# Tuning a nanobody against 5-formyltetrahydrofolate cyclo-ligase

The starting design was a 121-residue nanobody, modelled against a helix and neighbouring loops of 5-formyltetrahydrofolate cyclo-ligase from Gammaproteobacteria. None of these binders was made or tested; all structures and binding effects are predictions.

Target: MPALRRSLRAGRRQIGRSARRLAAAAVARKLSTLPAFQRASRVAGYWPADGEIDPLPALARAFVAGKACYLPVLCPQRDGHLHFAPWWPGAPLRRNRFGIAEPLVPRREWLAPRMLDLVLLPLVGFDMAGNRLGMGGGYYDRSFAFLRPGCWHRPRLVGVAFDRQRVEGLPRRAWDVPLDAVITERHRHLFGLL

Starting design: QVQLVESGGGMVQPGGSLRLSCAASGFTFSDYYMSWVRRAPGKGPEWVSVISKDGSSTSYADSVEGRFTISRDNAKNTLYLQMNSLKPEDTALYYCARISILPGGPARYYWGQGTQVTVSS

Computed backbone of the complex, before any changes:
């Protein structure tokens, strides 16, 4: 997997600025037609890094439409875990120890992962079985581990990616939490009922 | 009671300028981030700009950056949007919005009634 991860990351970084802007807009349009996204009241995105497709246009449209919007923050009590801070377009940000922007909002306003309705996730690669290849830190799998037993149906986990990040057959481990969908600039790839 | 009243809209030719104002009352204006949002005919609302509580930090949508300037006068409880180099695509109903974060709750806009801007030749 390290070689595949390196190759996909390199390809993602080479996508030009104009194509990235068009792709972000296309993803925003496709999400607006997804019933699970339309129904969601509390939606998390992510701050794009390392050539990731930008979900913030979709999140901004959601906020203006009246949805509660969030970005991940490092949970101070549980290393390797995420909480979620309120976000709005142009919100004040501070970079965490990994250089990732986090909303500068008091911790009392943060949400635990289980309080969200839908989560937009970054990924390096995905397959048509709903498996994803991340950066290897395990933050999303640990933070959403409560979904693994199958008795929870919320939040929905929706990957956001360039369509070129699709691959054949990714491994699924016992601790992996699969995606419900992946939205790309070209397609809505649905893996379950949304 | 919280009130946000926008003014300064009107008709202007492409390339022209307008300055929008938003008079705020019923709350401590300087405690809040303020935003401009617009709704073009047949389209959903679009975020335009945001300004920090003391006015020291601003941010803009890509479509207006370099042409629009958000500002505030906390002594007068007034938010402004200076719009230059206007294009037909800027035609919209423009809203002033207050951003609030409630304890344990989400961030939310509180809306004004809007002022119409029409850019046509």
């Amino acid at each position: 997997m390290p070689a595949l991860r390196r190759s996909l990351r390199a390809g993602r970084r080479q996508i030009g600025r104009s194509a990235r802007r068009l792709a972000a807009a296309a993803v925003a349009r496709k999400l607006s037609t997804l019933p699970a996204f339309q129904r969601a009241s509390r939606v998390a995105g992510y701050w794009p890094a390392d050539g990731e497709i930008d979900p913030l246009p979709a999140l901004a449209r959601a906020f203006v439409a009246g949805k509660a919007c969030y970005l991940p923050v490092l949970c101070p009590q549980r290393d390797g875990h995420l909480h979620f801070a309120p976000w709005w377009p142009g919100a004040p940000l501070r970079r965490n120890r990994f250089g990732i922007a986090e909303p500068l909002v008091p911790r009392r306003e943060w949400l635990a992962p289980r309080m969200l309705d839908l989560v937009l996730l970054p990924l390096v690669g995905f397959d048509m079985a709903g498996n994803r290849l991340g950066m290897g830190g395990g933050y999303y799998d640990r933070s959403f581990a409560f979904l693994r037993p199958g008795c929870w149906h919320r939040p929905r986990l929706v990957g956001v990616a360039f369509d070129r990040q699709r691959v054949e057959g990714l491994p699924r481990r016992a601790w992996d939490v699969p995606l419900d969908a992946v939205i790309t600039e070209r397609h809505r790839h649905l893996f379950g009922l949304l | 009671q919280v009130q946000l009243v926008e003014s300064g809209g009107g008709m202007v030719q492409p390339g022209g300028s307008l300055r929008l104002s938003c008079a705020a009352s019923g709350f401590t204006f300087s405690d809040y981030y303020m935003s401009w949002v617009r709704r073009a005919p047949g389209k959903g609302p679009e975020w335009v700009s945001v300004i920090s509580k003391d006015g020291s930090s601003t941010s803009y949508a890509d479509s207006v950056e370099g042409r629009f300037t958000i500002s505030r006068d906390n002594a007068k409880n007034t938010l402004y949007l200076q719009m230059n180099s206007l294009k037909p695509e800027d035609t919209a109903l423009y809203y002033c919005a207050r951003i609030s974060i409630l304890p344990g709750g989400p961030a939310r806009y509180y809306w004004g009634q809007g002022t119409q801007v029409t850019v046509s030749s």

Residues are numbered sequentially along each chain, not by an antibody scheme. The binder's CDR3 loop placed Ile99, Ile101 and Ala107 against target Trp88, while Tyr33 of CDR1 met target Trp88 and Pro92. Binder Trp47 and Val50 rested on target Pro89 and Gly90, respectively.

On the target's helix, Phe63 met binder Ala107 and Tyr109, and Val64 met binder Pro45, Tyr109 and Trp111. Binder Pro106 lay against target Ala68. Target Glu109 touched binder Ile101 and hydrogen-bonded to the backbone of binder Gly104.

Each variant was built from and compared with the working design, the best one up to that point.

## 1. L102R and G105R

Together, L102R and G105R greatly weakened predicted binding. Both original CDR3 residues had brushed target Glu109, and Gly105 also grazed target Pro86. Arginine can pair with glutamate, but this variant could not be placed reliably on the target. Replacing glycine may have crowded or strained the loop, though neither swap was tried alone.

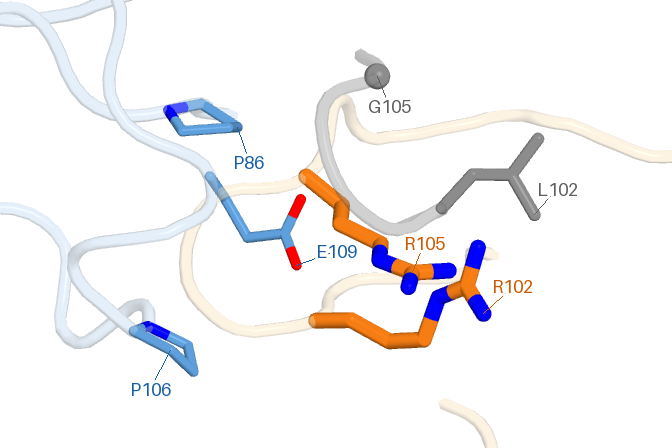
G105R and L102R laid onto the earlier pose near target Pro86, Pro106 and Glu109, with old side chains gray, new ones orange and target residues blue. Here and below, any dashes link polar atoms that lie close in one sampled model; only those that persist from model to model count as bonds in the text.

## 2. Y33F

With Y33F, binding was predicted to be better. Phenylalanine lay against target Trp88 and Pro92 just as tyrosine had, so the contacts alone did not explain the gain. Losing the hydroxyl may have suited these largely nonpolar neighbours. This became the working design.

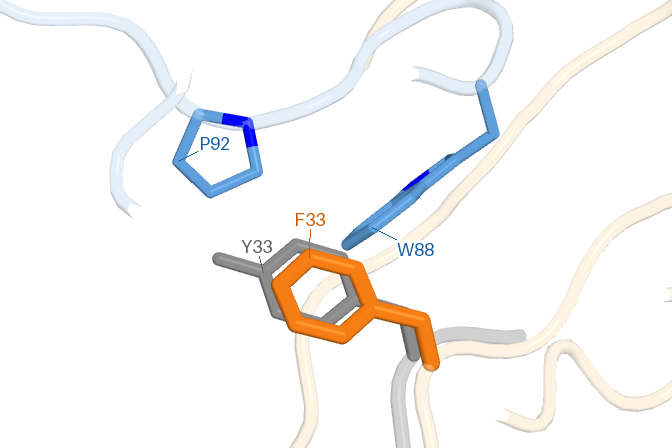
Y33F beside target Trp88 and Pro92.

## 3. S57T and L102R

The S57T and L102R variant lost much of its predicted affinity. Binder position 57, in CDR2, had no lasting target contact before or after, and Arg102 only skimmed target Glu109, as leucine had. No salt bridge appeared there, and these contacts left the loss unexplained.

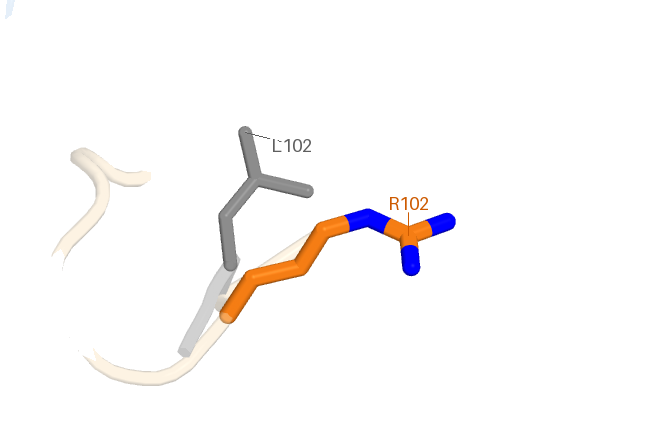
L102R, with no target residue near enough to be drawn.

## 4. F33M and I99M

Introduced into the working design, F33M and I99M produced a large loss in computed binding. Both original residues had pressed on target Trp88, with Phe33 also reaching target Pro92. The variant had no dependable pose. Methionine is hydrophobic but flexible, and may have supported the tryptophan less well than a ring and a branched chain.

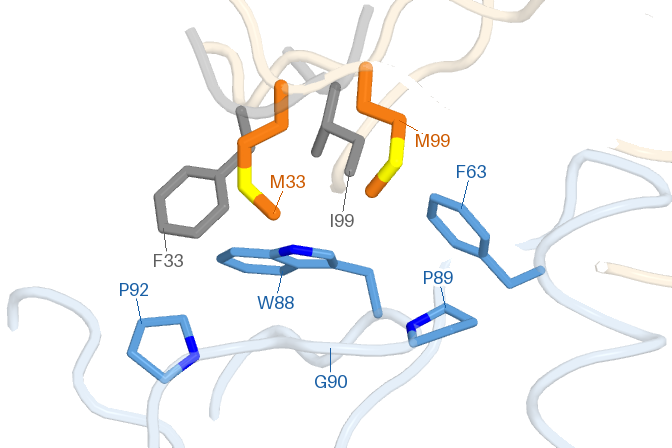
F33M and I99M among target Phe63, Trp88, Pro89, Gly90 and Pro92.

## 5. I99F and Y109L

Here I99F and Y109L sharply lowered modelled binding. Binder Ile99 had touched target Trp88, and binder Tyr109 had covered target Phe63 and Val64. With both hydrophobic patches altered, no convincing arrangement emerged. A ring at 99 may have been too bulky, but this pair alone could not show which swap mattered.

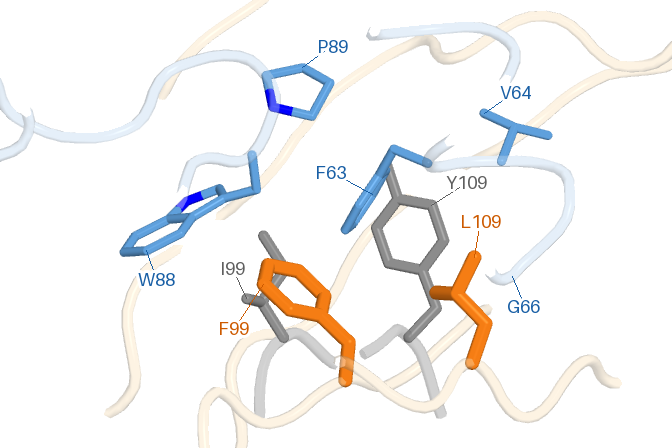
I99F and Y109L near target Phe63, Val64 and Trp88.

## 6. I99R and R108V

Compared with the working design, the I99R and R108V variant was predicted to bind far worse. Binder Ile99 had leaned on target Trp88, while Arg108 lightly touched target Phe63 and the stretch from Gly66 to Ala68. The new contacts could not be established. Burying a charge at 99 was one plausible cost.

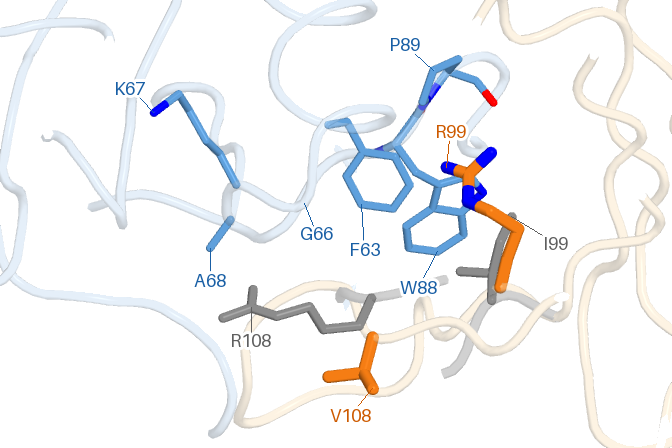
I99R and R108V laid onto the earlier pose near target Phe63, Gly66, Lys67, Ala68 and Trp88.

## 7. F33Y and R108D

F33Y and R108D in the binder severely weakened predicted binding. The pose became uncertain. Tyr33 had already sat against target Trp88 and Pro92 in the starting design, so suspicion fell mainly on the charge reversal at binder position 108, although arginine's glancing contacts offered no clear mechanism.

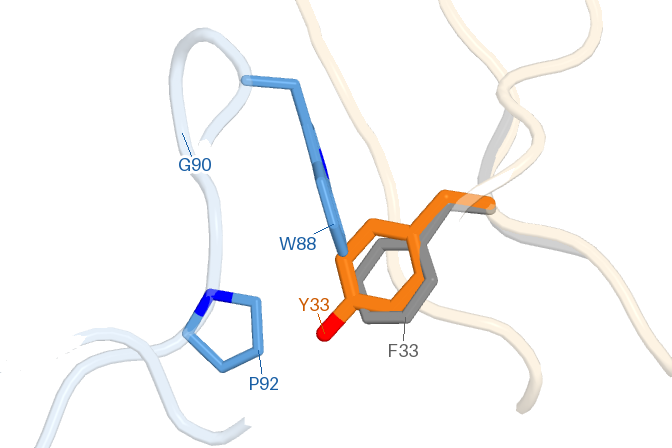
F33Y laid onto the earlier pose beside target Trp88, Gly90 and Pro92.

## 8. F33E and I99L

With F33E and I99L made, binding was expected to be much poorer. Both positions had supported target Trp88, and the variant found no reliable placement. Glutamate replaced a ring with a charge that is costly to bury, while leucine moved the side chain's branch point. Either could have disturbed the fit.

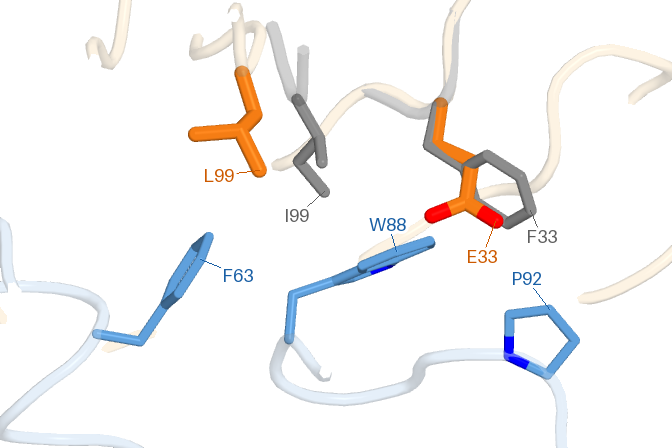
F33E and I99L laid onto the earlier pose near target Phe63, Trp88 and Pro92.

## 9. L102R and Y109F

The L102R and Y109F variant suffered a large drop in computed affinity. Binder Leu102 had grazed target Glu109, and binder Tyr109 had rested on target Phe63 and Val64. The new model was too uncertain to read. L102R had now appeared in several poor variants, but always with another swap, so its own effect remained unknown.

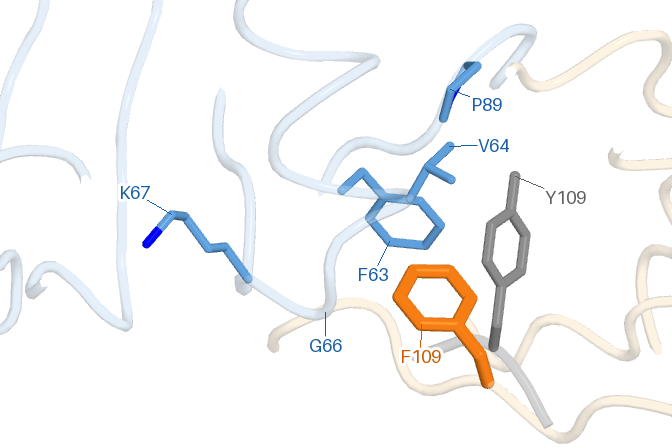
Y109F laid onto the earlier pose near target Phe63 and Val64.

## 10. V50Y and Y109M

Placed in the working design, V50Y and Y109M produced a steep loss in predicted binding. In CDR2, Tyr50 kept valine's contact with target Gly90 and added target Trp88. Binder Met109 still met target Phe63 and Val64, and binder Val37 newly reached that valine. The contacts did not account for the loss; touching more of a target need not mean fitting it better.

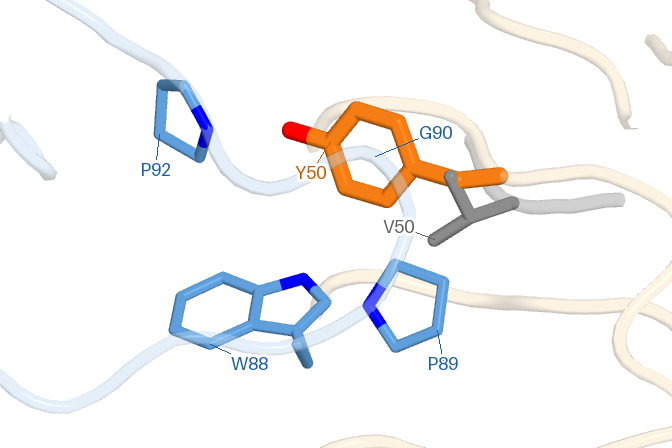
V50Y beside target Trp88, Pro89, Gly90 and Pro92.

## 11. V50L and Y109V

Here V50L and Y109V lowered modelled binding by a wide margin. Binder Val50 had sat on target Gly90 and binder Tyr109 on target Phe63 and Val64, but the variant had no trustworthy pose. Leucine may have crowded the target loop, or valine may have been too short to cover the helix. The working design still carried only Y33F.

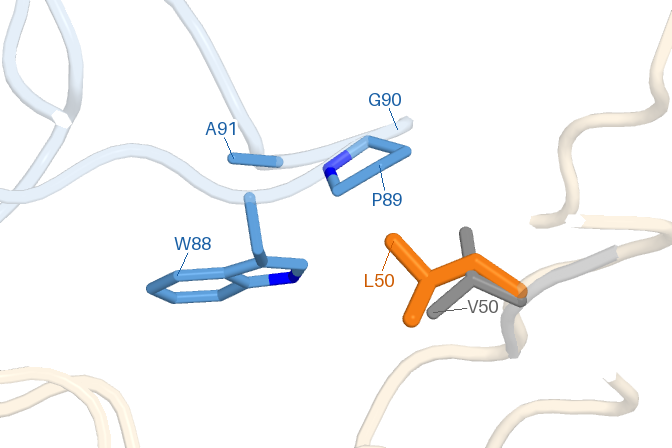
V50L laid onto the earlier pose beside target Trp88, Pro89, Gly90 and Ala91.

## 12. F33Y and Y109L

Set against the working design, the F33Y and Y109L variant was predicted to bind better. Binder Tyr33 kept target Trp88 and Pro92, and binder Leu109 kept target Phe63 and Val64. Elsewhere, binder Val50 gained target Pro89, while binder Ile101 and Trp111 lost target Glu109 and Val64, respectively.

This became the working design. It differed from the start only by Y109L, so leucine earned the credit, perhaps by fitting the helix more neatly than tyrosine. That also made I99F the likelier culprit in variant 5.

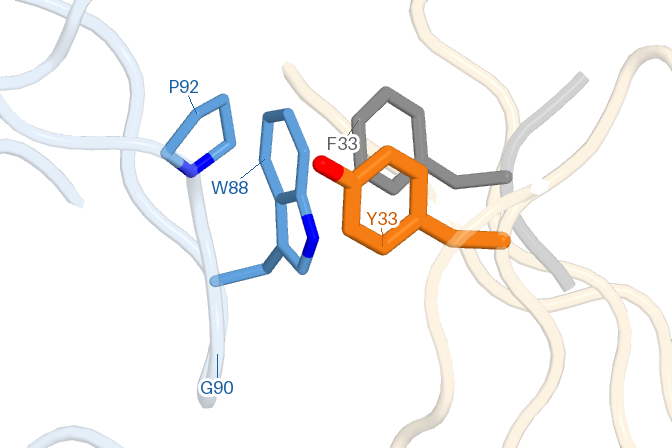
F33Y beside target Trp88, Gly90 and Pro92.

## 13. P106A and R108A

P106A and R108A in the binder greatly strengthened predicted binding. Neither alanine made much contact: Ala106 only brushed target Ala68 and Tyr70, where proline had rested on Ala68, and Ala108 grazed target Phe63, where arginine had also skimmed Gly66.

Elsewhere, binder Ile101 gained packing against target Pro86, Val105 and Glu109. Binder Gly104 lost its hydrogen bond to target Glu109, and binder Ala107 left target Phe63. The swaps may have let CDR3 settle differently, though their shares could not be separated. Both were carried forward.

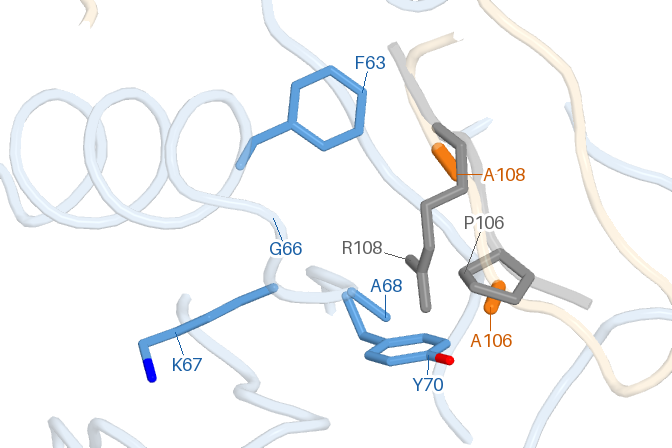
P106A and R108A near target Phe63, Gly66, Lys67, Ala68 and Tyr70.

## 14. Y33R and L109G

With Y33R and L109G, binding was expected to be far poorer. Binder Tyr33 had covered target Trp88 and Pro92, and binder Leu109 target Phe63 and Val64. No credible pose remained, plausibly because one hydrophobic patch received a charge while the other lost a whole side chain.

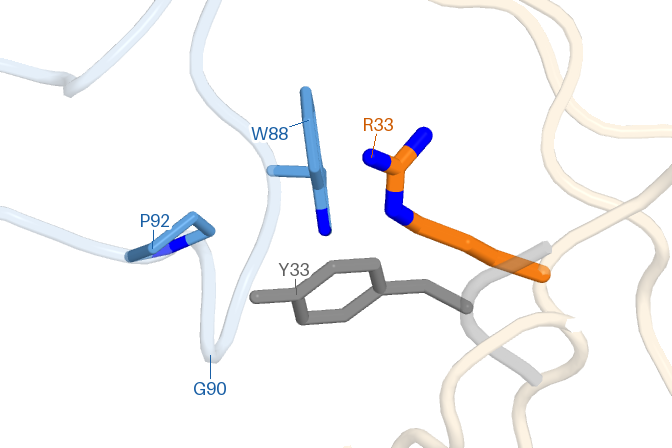
Y33R beside target Trp88, Gly90 and Pro92.

## 15. Y33F and L102R

The Y33F and L102R variant roughly kept its predicted affinity. The ring at binder position 33 stayed on target Trp88 and Pro92, and Arg102, like leucine, only glanced off target Glu109. Arginine was thus tolerable here, whether because the loop had changed or because Y33F offset a cost. Neither swap was adopted.

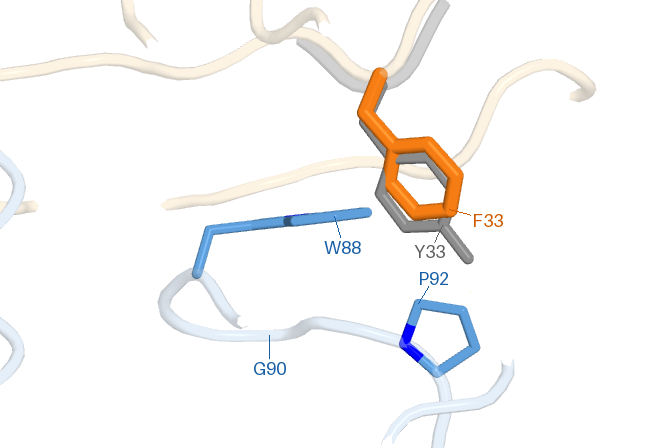
Y33F beside target Trp88, Gly90 and Pro92.

## 16. I101Y and A108R

Introduced into the working design, I101Y and A108R produced a loss in computed binding. Binder Tyr101 retained target Pro86, Trp88 and Val105 but lost Glu109. Where alanine had grazed target Phe63, the restored Arg108 hydrogen-bonded to the backbone of target Gly66. Despite that bond, arginine may have undone part of the earlier gain, or tyrosine may have fitted less well.

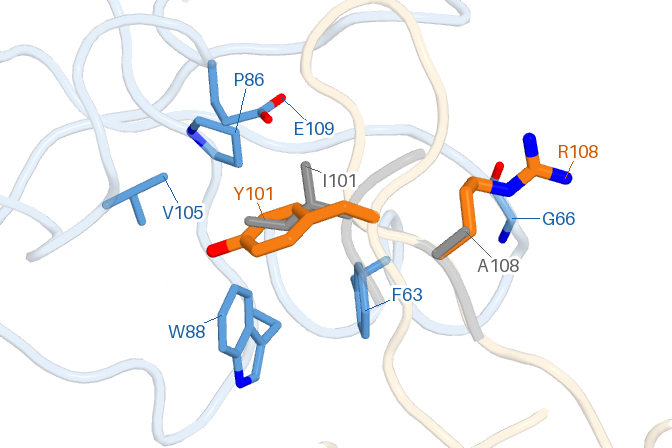
I101Y and A108R near target Phe63, Gly66, Pro86, Trp88, Val105 and Glu109.

## The resulting design

Variant 13 was the best overall. It carried P106A, R108A and Y109L and was predicted to bind far better than the start.

Final design: QVQLVESGGGMVQPGGSLRLSCAASGFTFSDYYMSWVRRAPGKGPEWVSVISKDGSSTSYADSVEGRFTISRDNAKNTLYLQMNSLKPEDTALYYCARISILPGGAAALYWGQGTQVTVSS

Its confidently modelled interface also included a salt bridge from binder Asp62 to target Arg21 and a hydrogen bond from the backbone of binder Gly105 to target Tyr70.

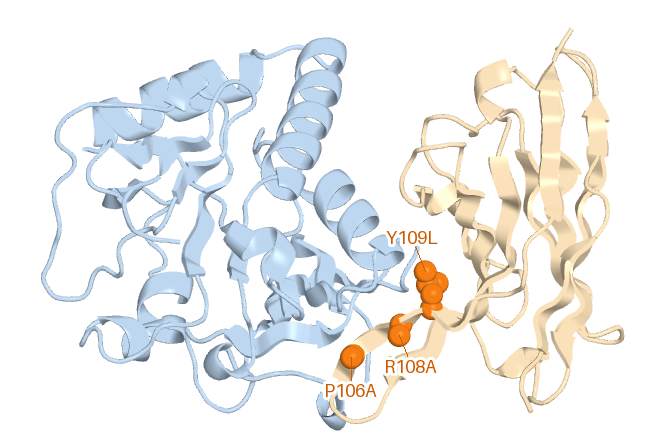
The final complex, with the target pale blue, the binder pale orange and side chains that differ from the start as orange spheres.

## What this target wants from a binder

The predictions favored closely fitted nonpolar contact on two patches. Around target Trp88, that meant tyrosine or phenylalanine at binder position 33, isoleucine at 99 and 101, and alanine at 107, with binder Trp47 and a compact Val50 on target Pro89. At target Phe63 and Val64, they favored leucine at binder position 109, supported by framework Val37 and Pro45. Within CDR3, they preferred alanines at 106 and 108 as a pair, even though these hardly touched the target.

The predictions disfavored variants with a charge at binder position 33 or 99, any other tried replacement of Ile99, a larger residue at 50, arginine at 105, aspartate at 108, or glycine or valine at 109. Arginine at 102 never formed a modelled salt bridge with the nearby target glutamate. These warnings all came from paired swaps, so they mark risks more than verdicts on single residues.